# Nanobody variants against a YfeK family protein

The target, a YfeK family protein: MFNVIRISMMKRNALLFLLCTLFATPLLAKLNAHEEARIAAMLSALGEKKDLTFIRNGSSHNSEEAVSHLQLKLSKTRNRLDSAEQFIDNVASTSSVSGKPYLVRVDGKEETAQVFLHQLIAETDKTVKP

The starting nanobody, numbered sequentially along its chain: QLQLVESGGGLVQAGGSLRLSCTASGSKNLMGWFRQGPGKEREFVAFIRIKSGRPYYADSVKGRFTISRDNAKNTLYLQMNSLKSEDTAVYYCAAIGLRPRFIFVWGKGTRVTVSS

Here is the predicted structure of the unmutated complex.
Amino acid sequence: MFNVIRISMMKRNALLFLLCTLFATPLLAKLNAHEEARIAAMLSALGEKKDLTFIRNGSSHNSEEAVSHLQLKLSKTRNRLDSAEQFIDNVASTSSVSGKPYLVRVDGKEETAQVFLHQLIAETDKTVKP
Amino acid sequence: QLQLVESGGGLVQAGGSLRLSCTASGSKNLMGWFRQGPGKEREFVAFIRIKSGRPYYADSVKGRFTISRDNAKNTLYLQMNSLKSEDTAVYYCAAIGLRPRFIFVWGKGTRVTVSS
Repeated sequence: MFNVIRISMMKRNALLFLLCTLFATPLLAKLNAHEEARIAAMLSALGEKKDLTFIRNGSSHNSEEAVSHLQLKLSKTRNRLDSAEQFIDNVASTSSVSGKPYLVRVDGKEETAQVFLHQLIAETDKTVKP
Repeated sequence: QLQLVESGGGLVQAGGSLRLSCTASGSKNLMGWFRQGPGKEREFVAFIRIKSGRPYYADSVKGRFTISRDNAKNTLYLQMNSLKSEDTAVYYCAAIGLRPRFIFVWGKGTRVTVSS
């Protein structure tokens, strides 16, 4: 009775450890070409928003500065990403230093960069095909 | 109409160099290169923003590849140095057009084979 339970617990712990190493070891996560195209189209559209203010850590930036910053963050993180949504949610939405959300202001209205970029990529996805 | 034509592919020995060209027509705000190796998915190589001229590279090619552009000829270049067998691929020019807005367009590709 105890030996069977101990073997089952050891097998369950070994399986859990293996599953943890599968989740903890990188898949060599890479944005495939479609996901790279989705991000590129979204950021291109962001750069064309001439009346947009991008707010990070209390400082205001124009659309071109925002694109440059987000592209720099992408260049440092792309090998840890699987999707454009991960880029938006985990990289483009918050400061890695302060944890504060980025904000976007257009026409006197503010929203989080996360909400804005999800809306923006949904629009540009209409023109990016697999 | 955004149209892209690649050229410059070929066979090259490991450690060698090759320069790819892409002639582009139409309005665009970003151009770049992707590649597809044998049995692999297409992957990002490099982008250049047309307005700023700022380049961005995949980690696997940083320091070996240089993306550049000749504005007068509407031609994008990829200078590939210190080539490795894993660089063997079909290389695709890509661009994002402004008319219609944000159309992502591919060229037909040019084949690069790196022999050991």

All structures here are computer models, and all effects on binding are predicted by scoring them rather than measured.

## Ser52Thr + Arg54Asn

The first candidate, Ser52Thr + Arg54Asn, is superior to the starting nanobody by the score and becomes the parent sequence. Before and after, binder position 52 only grazes target Glu64, and position 54 only grazes target Ser68. These contacts do not explain the gain, and neither substitution can be credited alone.

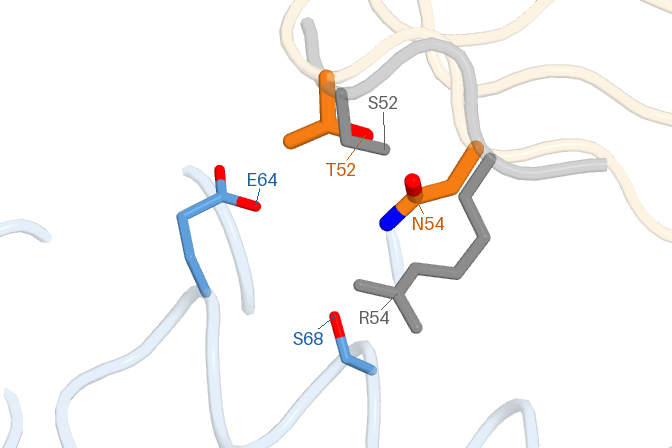
Ser52Thr + Arg54Asn near target Glu64 and Ser68, with old side chains in gray, new ones in orange and target residues in blue. Throughout, dashed lines are the polar contacts of just the one model drawn; the text counts only contacts that most of the models share.

## Tyr56Ser

Computed binding goes up with Tyr56Ser, which is carried forward. The tyrosine lies against target Gln71 and hydrogen-bonds to it, whereas serine bonds to Arg78 in a target loop. The backbone of binder Tyr57 also gains a hydrogen bond to that arginine, suggesting that a smaller polar side chain lets this stretch settle closer.

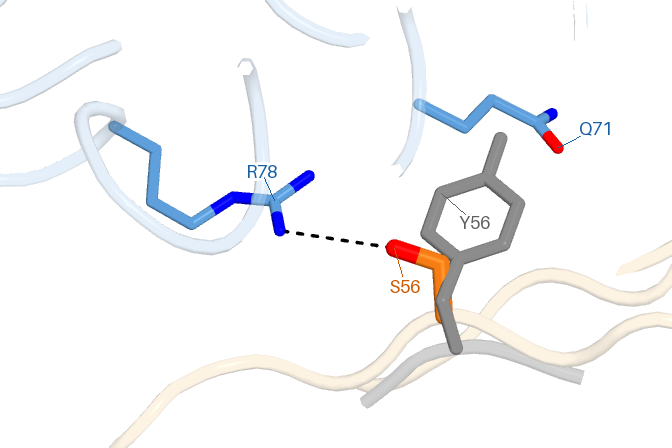
Tyr56Ser with target Gln71 and Arg78.

## Phe104Val

Phe104Val is far inferior by the score and is discarded. In the parent sequence, the phenylalanine rests on Ala37 of a target helix. With valine, the nanobody cannot be placed reliably, so there are no new contacts to compare. A short, branched side chain may be unable to cover the same surface.

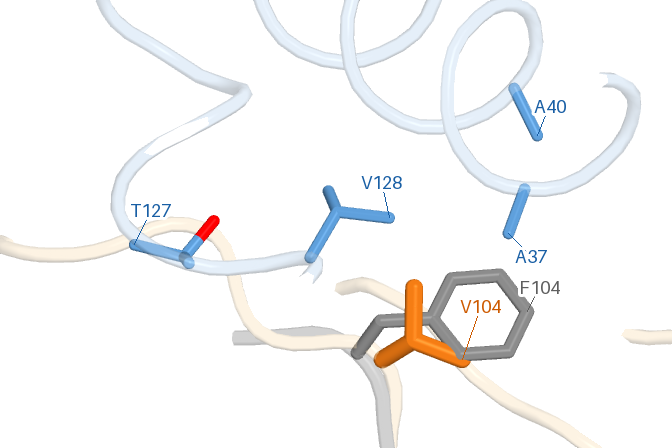
Phe104Val with target Ala37, Ala40, Thr127 and Val128.

## Phe47Leu

With Phe47Leu, computed binding goes down sharply, so phenylalanine stays. Its ring lies against Ala40 on a target helix, while the leucine candidate yields no trustworthy arrangement of the complex. Leucine is also hydrophobic, which suggests that the ring's size or flatness matters here.

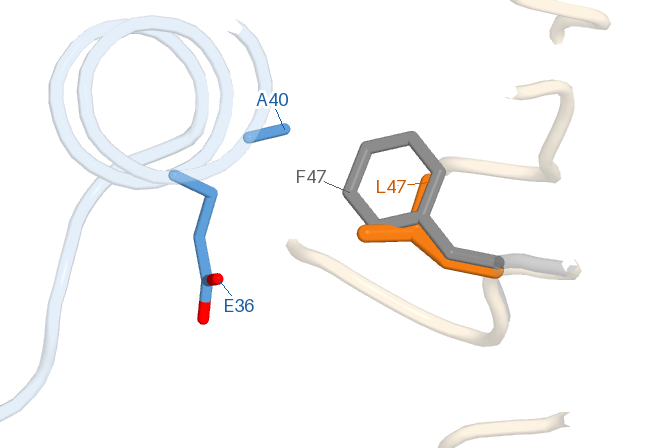
Phe47Leu beside target Glu36 and Ala40.

## Thr52Tyr

The Thr52Tyr candidate is inferior by the score and is set aside. Both side chains press against target Glu64, and binder Phe102 even gains a contact with target Thr124. The contacts leave the loss unexplained, although a bulky ring may fit this position less comfortably than a compact residue.

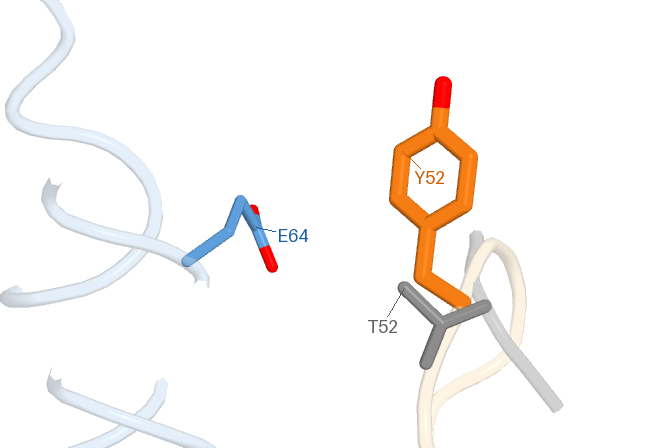
Thr52Tyr beside target Glu64.

## Asn29Arg

Asn29Arg sends computed binding down steeply, and the parent sequence stands. Asparagine sits against target Ser44, hydrogen-bonding to its backbone and side chain as well as to target Glu48. Arginine trades this network for packing and a salt bridge with Glu48, while binder Leu98 loses contact with that glutamate. The charge pair apparently cannot repay the cost of fitting a long side chain against the helix.

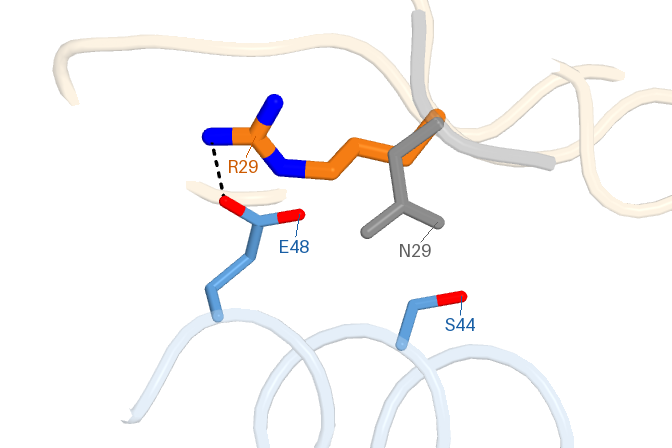
Asn29Arg with target Ser44 and Glu48.

## Phe104Leu

By the score, Phe104Leu is far inferior, and it is not kept. The parent's ring contacts target Ala37, but leucine, like valine, leaves the modelled placement uncertain. Since the longer aliphatic side chain also fails, hydrophobicity alone seems insufficient at this position.

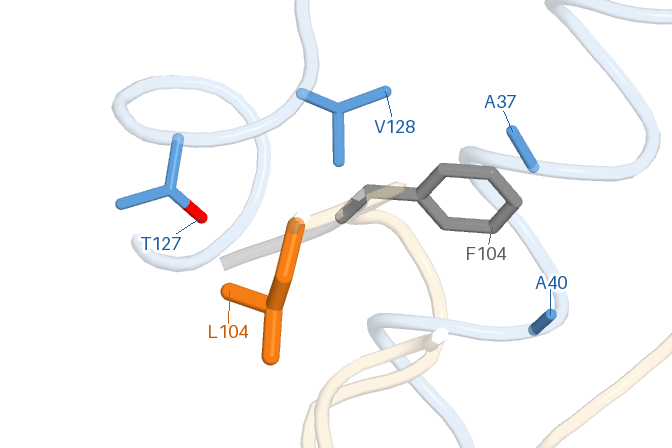
Phe104Leu, laid onto the earlier design's pose, with target Ala37, Ala40, Thr127 and Val128.

## Arg49Glu

Computed binding goes down with Arg49Glu, and the substitution is rejected. Arginine forms a salt bridge with target Glu64 and lies along target Val67 and Gln71, while glutamate only brushes the latter two. Binder Lys51 takes over the salt bridge, but binder Thr52 loses its contact with target Glu64, and the binder Tyr57 backbone loses its bond to target Arg78. Poorer packing and repulsion between glutamates are both plausible causes.

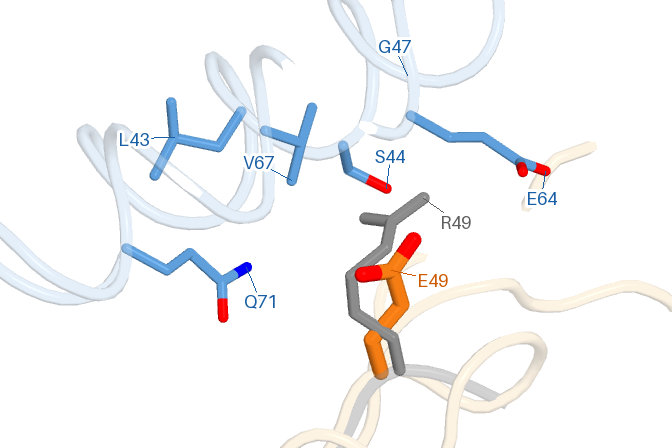
Arg49Glu among target Leu43, Glu64, Val67 and Gln71.

## Arg49Ile

Arg49Ile is superior by the score and enters the parent sequence. Isoleucine gives up the salt bridge with target Glu64, keeps the contacts with target Val67 and Gln71, and adds target Leu43. Taken with the glutamate result, this suggests that nonpolar packing is worth more here than a charge pair.

The surroundings shift as well. Binder Met31 meets target Ala40, binder Lys51 meets target Gly47, and binder Phe34 moves from target Glu36 to Ala37. Binder Asn29 loses hydrogen bonds to target Ser44 and Glu48, so those bonds appear dispensable in this setting.

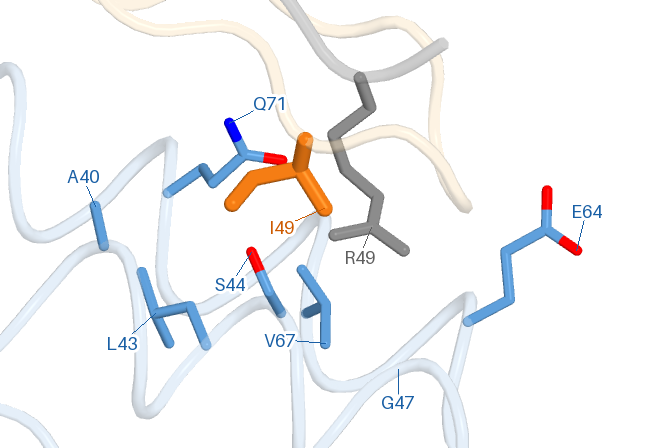
Arg49Ile among target Leu43, Ser44, Glu64, Val67 and Gln71.

## Lys51Asn + Ser56Ala

The pair Lys51Asn + Ser56Ala is far inferior by the score, and neither substitution is retained. Lysine contacts target Gly47 and Glu64; asparagine keeps the first, loses the second and hydrogen-bonds to target Glu48. At binder position 56, serine in this parent only skims target Gln71 and Arg78, and alanine skims just the arginine.

Binder Ile49 also loses target Val67, and binder Asn54 bonds to target Gln71 through its side chain instead of its backbone. The loss cannot be assigned to either substitution alone.

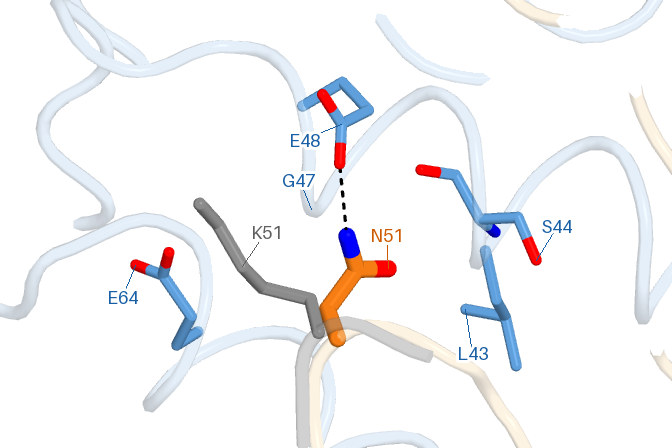
Lys51Asn with target Gly47, Glu48 and Glu64.

## Pro55Ser

Pro55Ser brings computed binding down by a large margin, so proline remains. Proline makes only glancing contact with target Gln71, and serine has no consistent partner. Elsewhere, binder Ile49 loses target Leu43, binder Phe34 slips from target Ala37 to Glu36, binder Leu30 replaces Met31 on target Ala40, and binder Asn29 regains a bond to target Ser44. Proline restricts the backbone, so it may act by holding nearby residues in position.

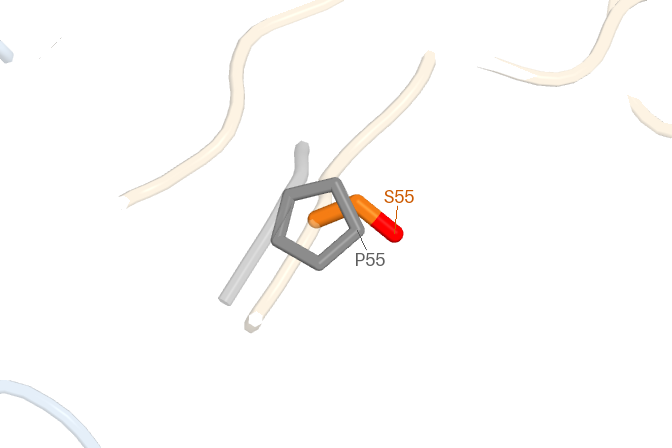
Pro55Ser, with no target residue close enough to be drawn.

## Lys28Thr

With Lys28Thr, computed binding goes up, and this candidate becomes the parent sequence. Neither residue touches the target consistently, so the effect is presumably indirect. Binder Asn29 gains packing against target Glu48, binder Leu30 replaces Met31 on target Ala40, and binder Ser56 hydrogen-bonds to target Gln71. Binder Lys51 and Leu98 part from target Gly47 and Glu48, respectively. Which of these shifts matters is unclear.

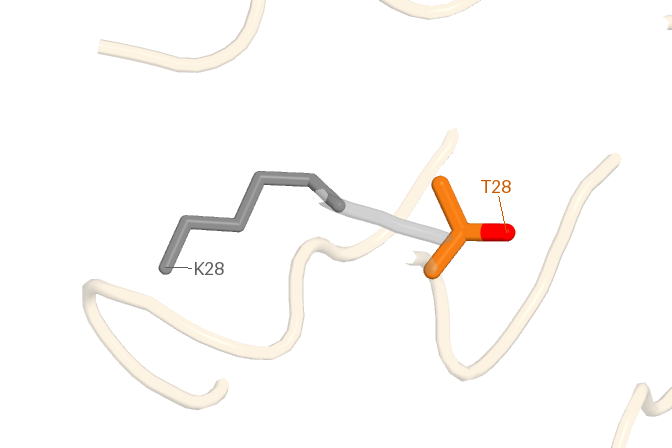
Lys28Thr, with no target residue near enough to appear.

## Ile103His

Ile103His leaves computed binding about the same, and the parent sequence is kept. Both side chains merely graze target Thr127. A salt bridge appears between binder Glu43 and target Lys30, and binder Phe102 reaches target Thr124, but the backbone hydrogen bond between binder Phe104 and target Thr127 disappears. These changes may offset one another.

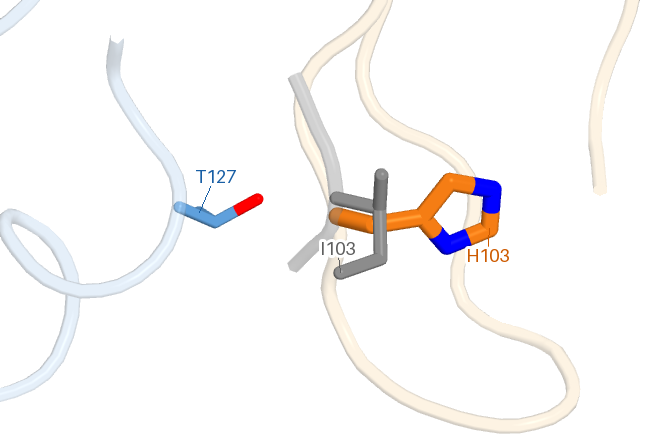
Ile103His beside target Thr127.

## Thr52Ile

By the score, Thr52Ile is roughly level with the parent sequence and is not adopted. Threonine contacts target Glu64 and Val67 and hydrogen-bonds to target Gln71. Isoleucine keeps the packing and adds target Ser68 but cannot make the bond, while binder Ile49 loses target Val67 and Gln71. Given the tyrosine result, a compact, branched shape seems more important here than a hydroxyl group.

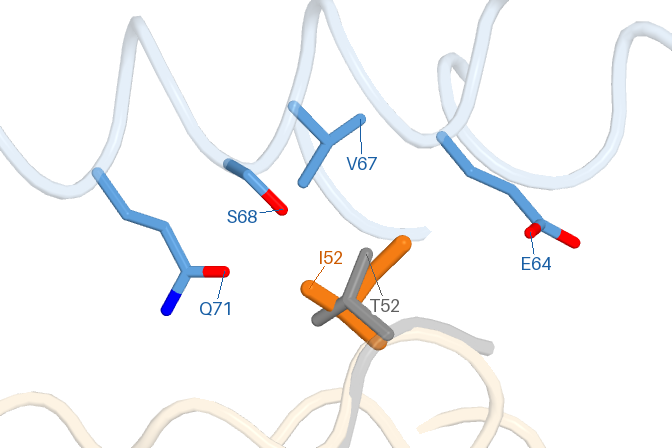
Thr52Ile with target Glu64, Val67, Ser68 and Gln71.

## Phe47Tyr

Computed binding is essentially unchanged by Phe47Tyr, so phenylalanine stays. Either ring rests on target Ala40. New contacts from binder Leu30 to target Ser44 and from binder Lys51 to target Gly47 bring no clear benefit. Tolerance of tyrosine but not leucine points to a preference for an aromatic ring.

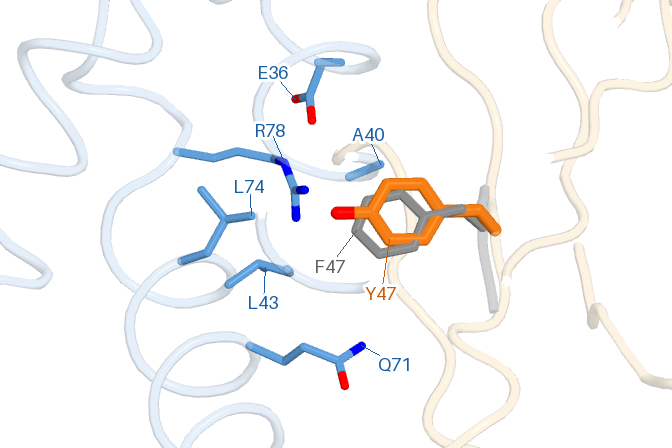
Phe47Tyr with target Glu36, Ala40, Leu43, Gln71, Leu74 and Arg78.

## Ser56Gly

The Ser56Gly candidate is inferior by the score and is dropped. Serine hydrogen-bonds to target Gln71, whereas glycine only brushes target Arg78, and a new contact between binder Phe47 and target Ala37 does not compensate. Losing the hydroxyl or loosening the backbone could be responsible. Serine's advantage over both tyrosine and glycine suggests that a small polar side chain fits best.

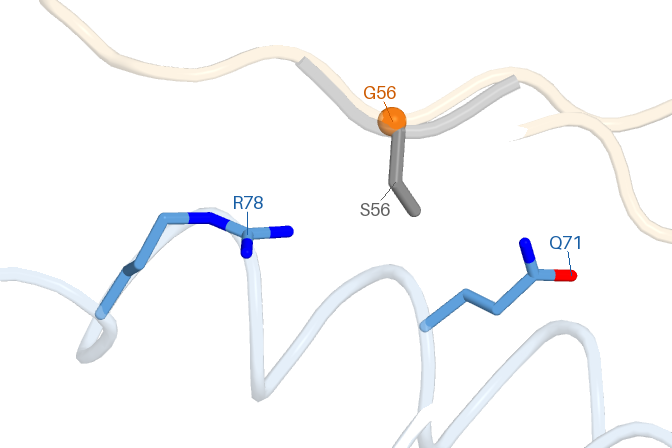
Ser56Gly with target Gln71 and Arg78.

## Ile49Arg + Phe104His

Computed binding goes far down with Ile49Arg + Phe104His, and both substitutions are discarded. In the parent sequence, Ile49 nestles among target Leu43, Ser44, Val67 and Gln71. Binder Phe104 contacts target Ala37 and Val128 and shares a backbone hydrogen bond with target Thr127. The candidate has no dependable modelled placement. Arginine has already ranked below isoleucine at position 49, so histidine's share of the loss is unknown.

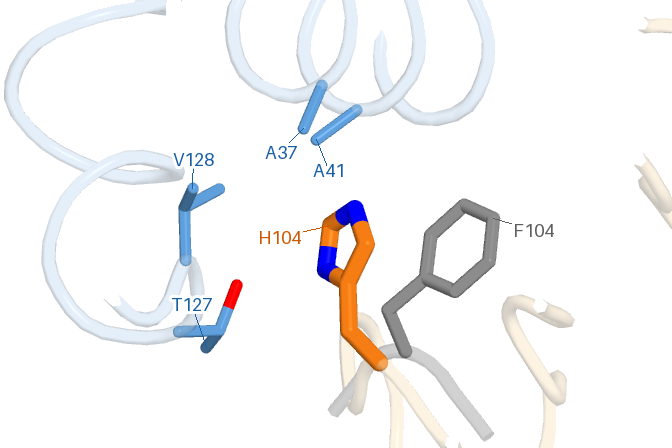
Phe104His with target Ala37, Ala41, Thr127 and Val128.

## Leu30Val

Leu30Val proves inferior by the score, and leucine is retained. Leucine reaches target Ala40, while the shorter valine contacts target Ser44 instead. Binder Glu43 gains a salt bridge with target Lys30 and binder Phe102 meets target Thr124, but these apparently do not make up for the lost nonpolar contact.

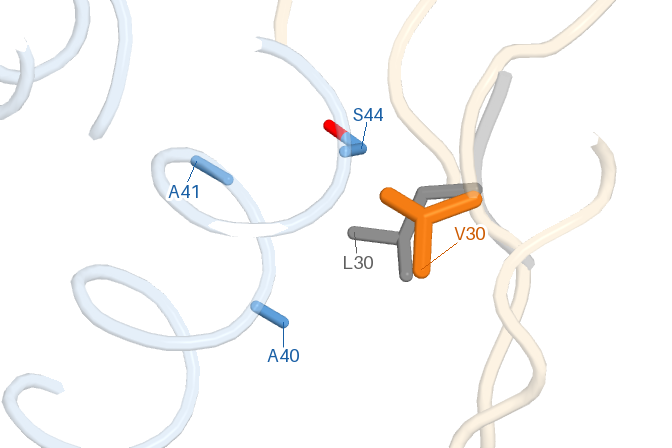
Leu30Val with target Ala40, Ala41 and Ser44.

## Lys28Thr + Arg49Ile + Ser52Thr + Arg54Asn + Tyr56Ser

The best candidate overall carries these substitutions and is far superior to the starting nanobody by the score. Its interface is predicted with confidence.

Its sequence: QLQLVESGGGLVQAGGSLRLSCTASGSTNLMGWFRQGPGKEREFVAFIIIKTGNPSYADSVKGRFTISRDNAKNTLYLQMNSLKSEDTAVYYCAAIGLRPRFIFVWGKGTRVTVSS

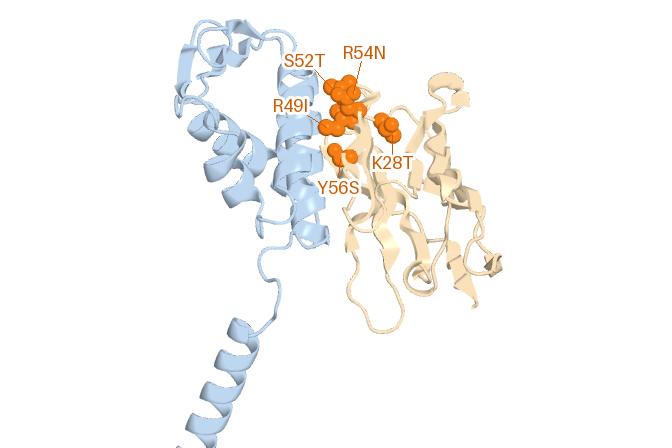
The whole final complex, with the target in pale blue, the binder in pale orange and side chains that differ from the start as orange spheres.

## What this target wants from a binder

The predictions favor nonpolar cover for the target's helical alanines: phenylalanine at binder position 104 on target Ala37, and both an aromatic ring at 47 and leucine at 30 on target Ala40. At binder position 49 they favor isoleucine, reaching target Leu43 and Val67, over either charged residue tried.

Around this core, they favor a compact, branched residue at binder position 52 and serine at 56. In the final model, binder Thr52, Asn54 and Ser56 all hydrogen-bond to target Gln71, while the binder backbone bonds to target Arg78 and Thr127. Binder Pro55 and Thr28 are preferred despite little or no direct contact, and position 103 accepts isoleucine or histidine.

The predictions argue against aliphatic replacements for the binder's rings at 47 and 104, arginine in place of Asn29, valine at 30, tyrosine at 52, serine at 55, glycine or tyrosine at 56, and the pair Lys51Asn + Ser56Ala. Across these candidates, an added salt bridge is no assurance of better computed binding, and side-chain shape appears to be the better guide.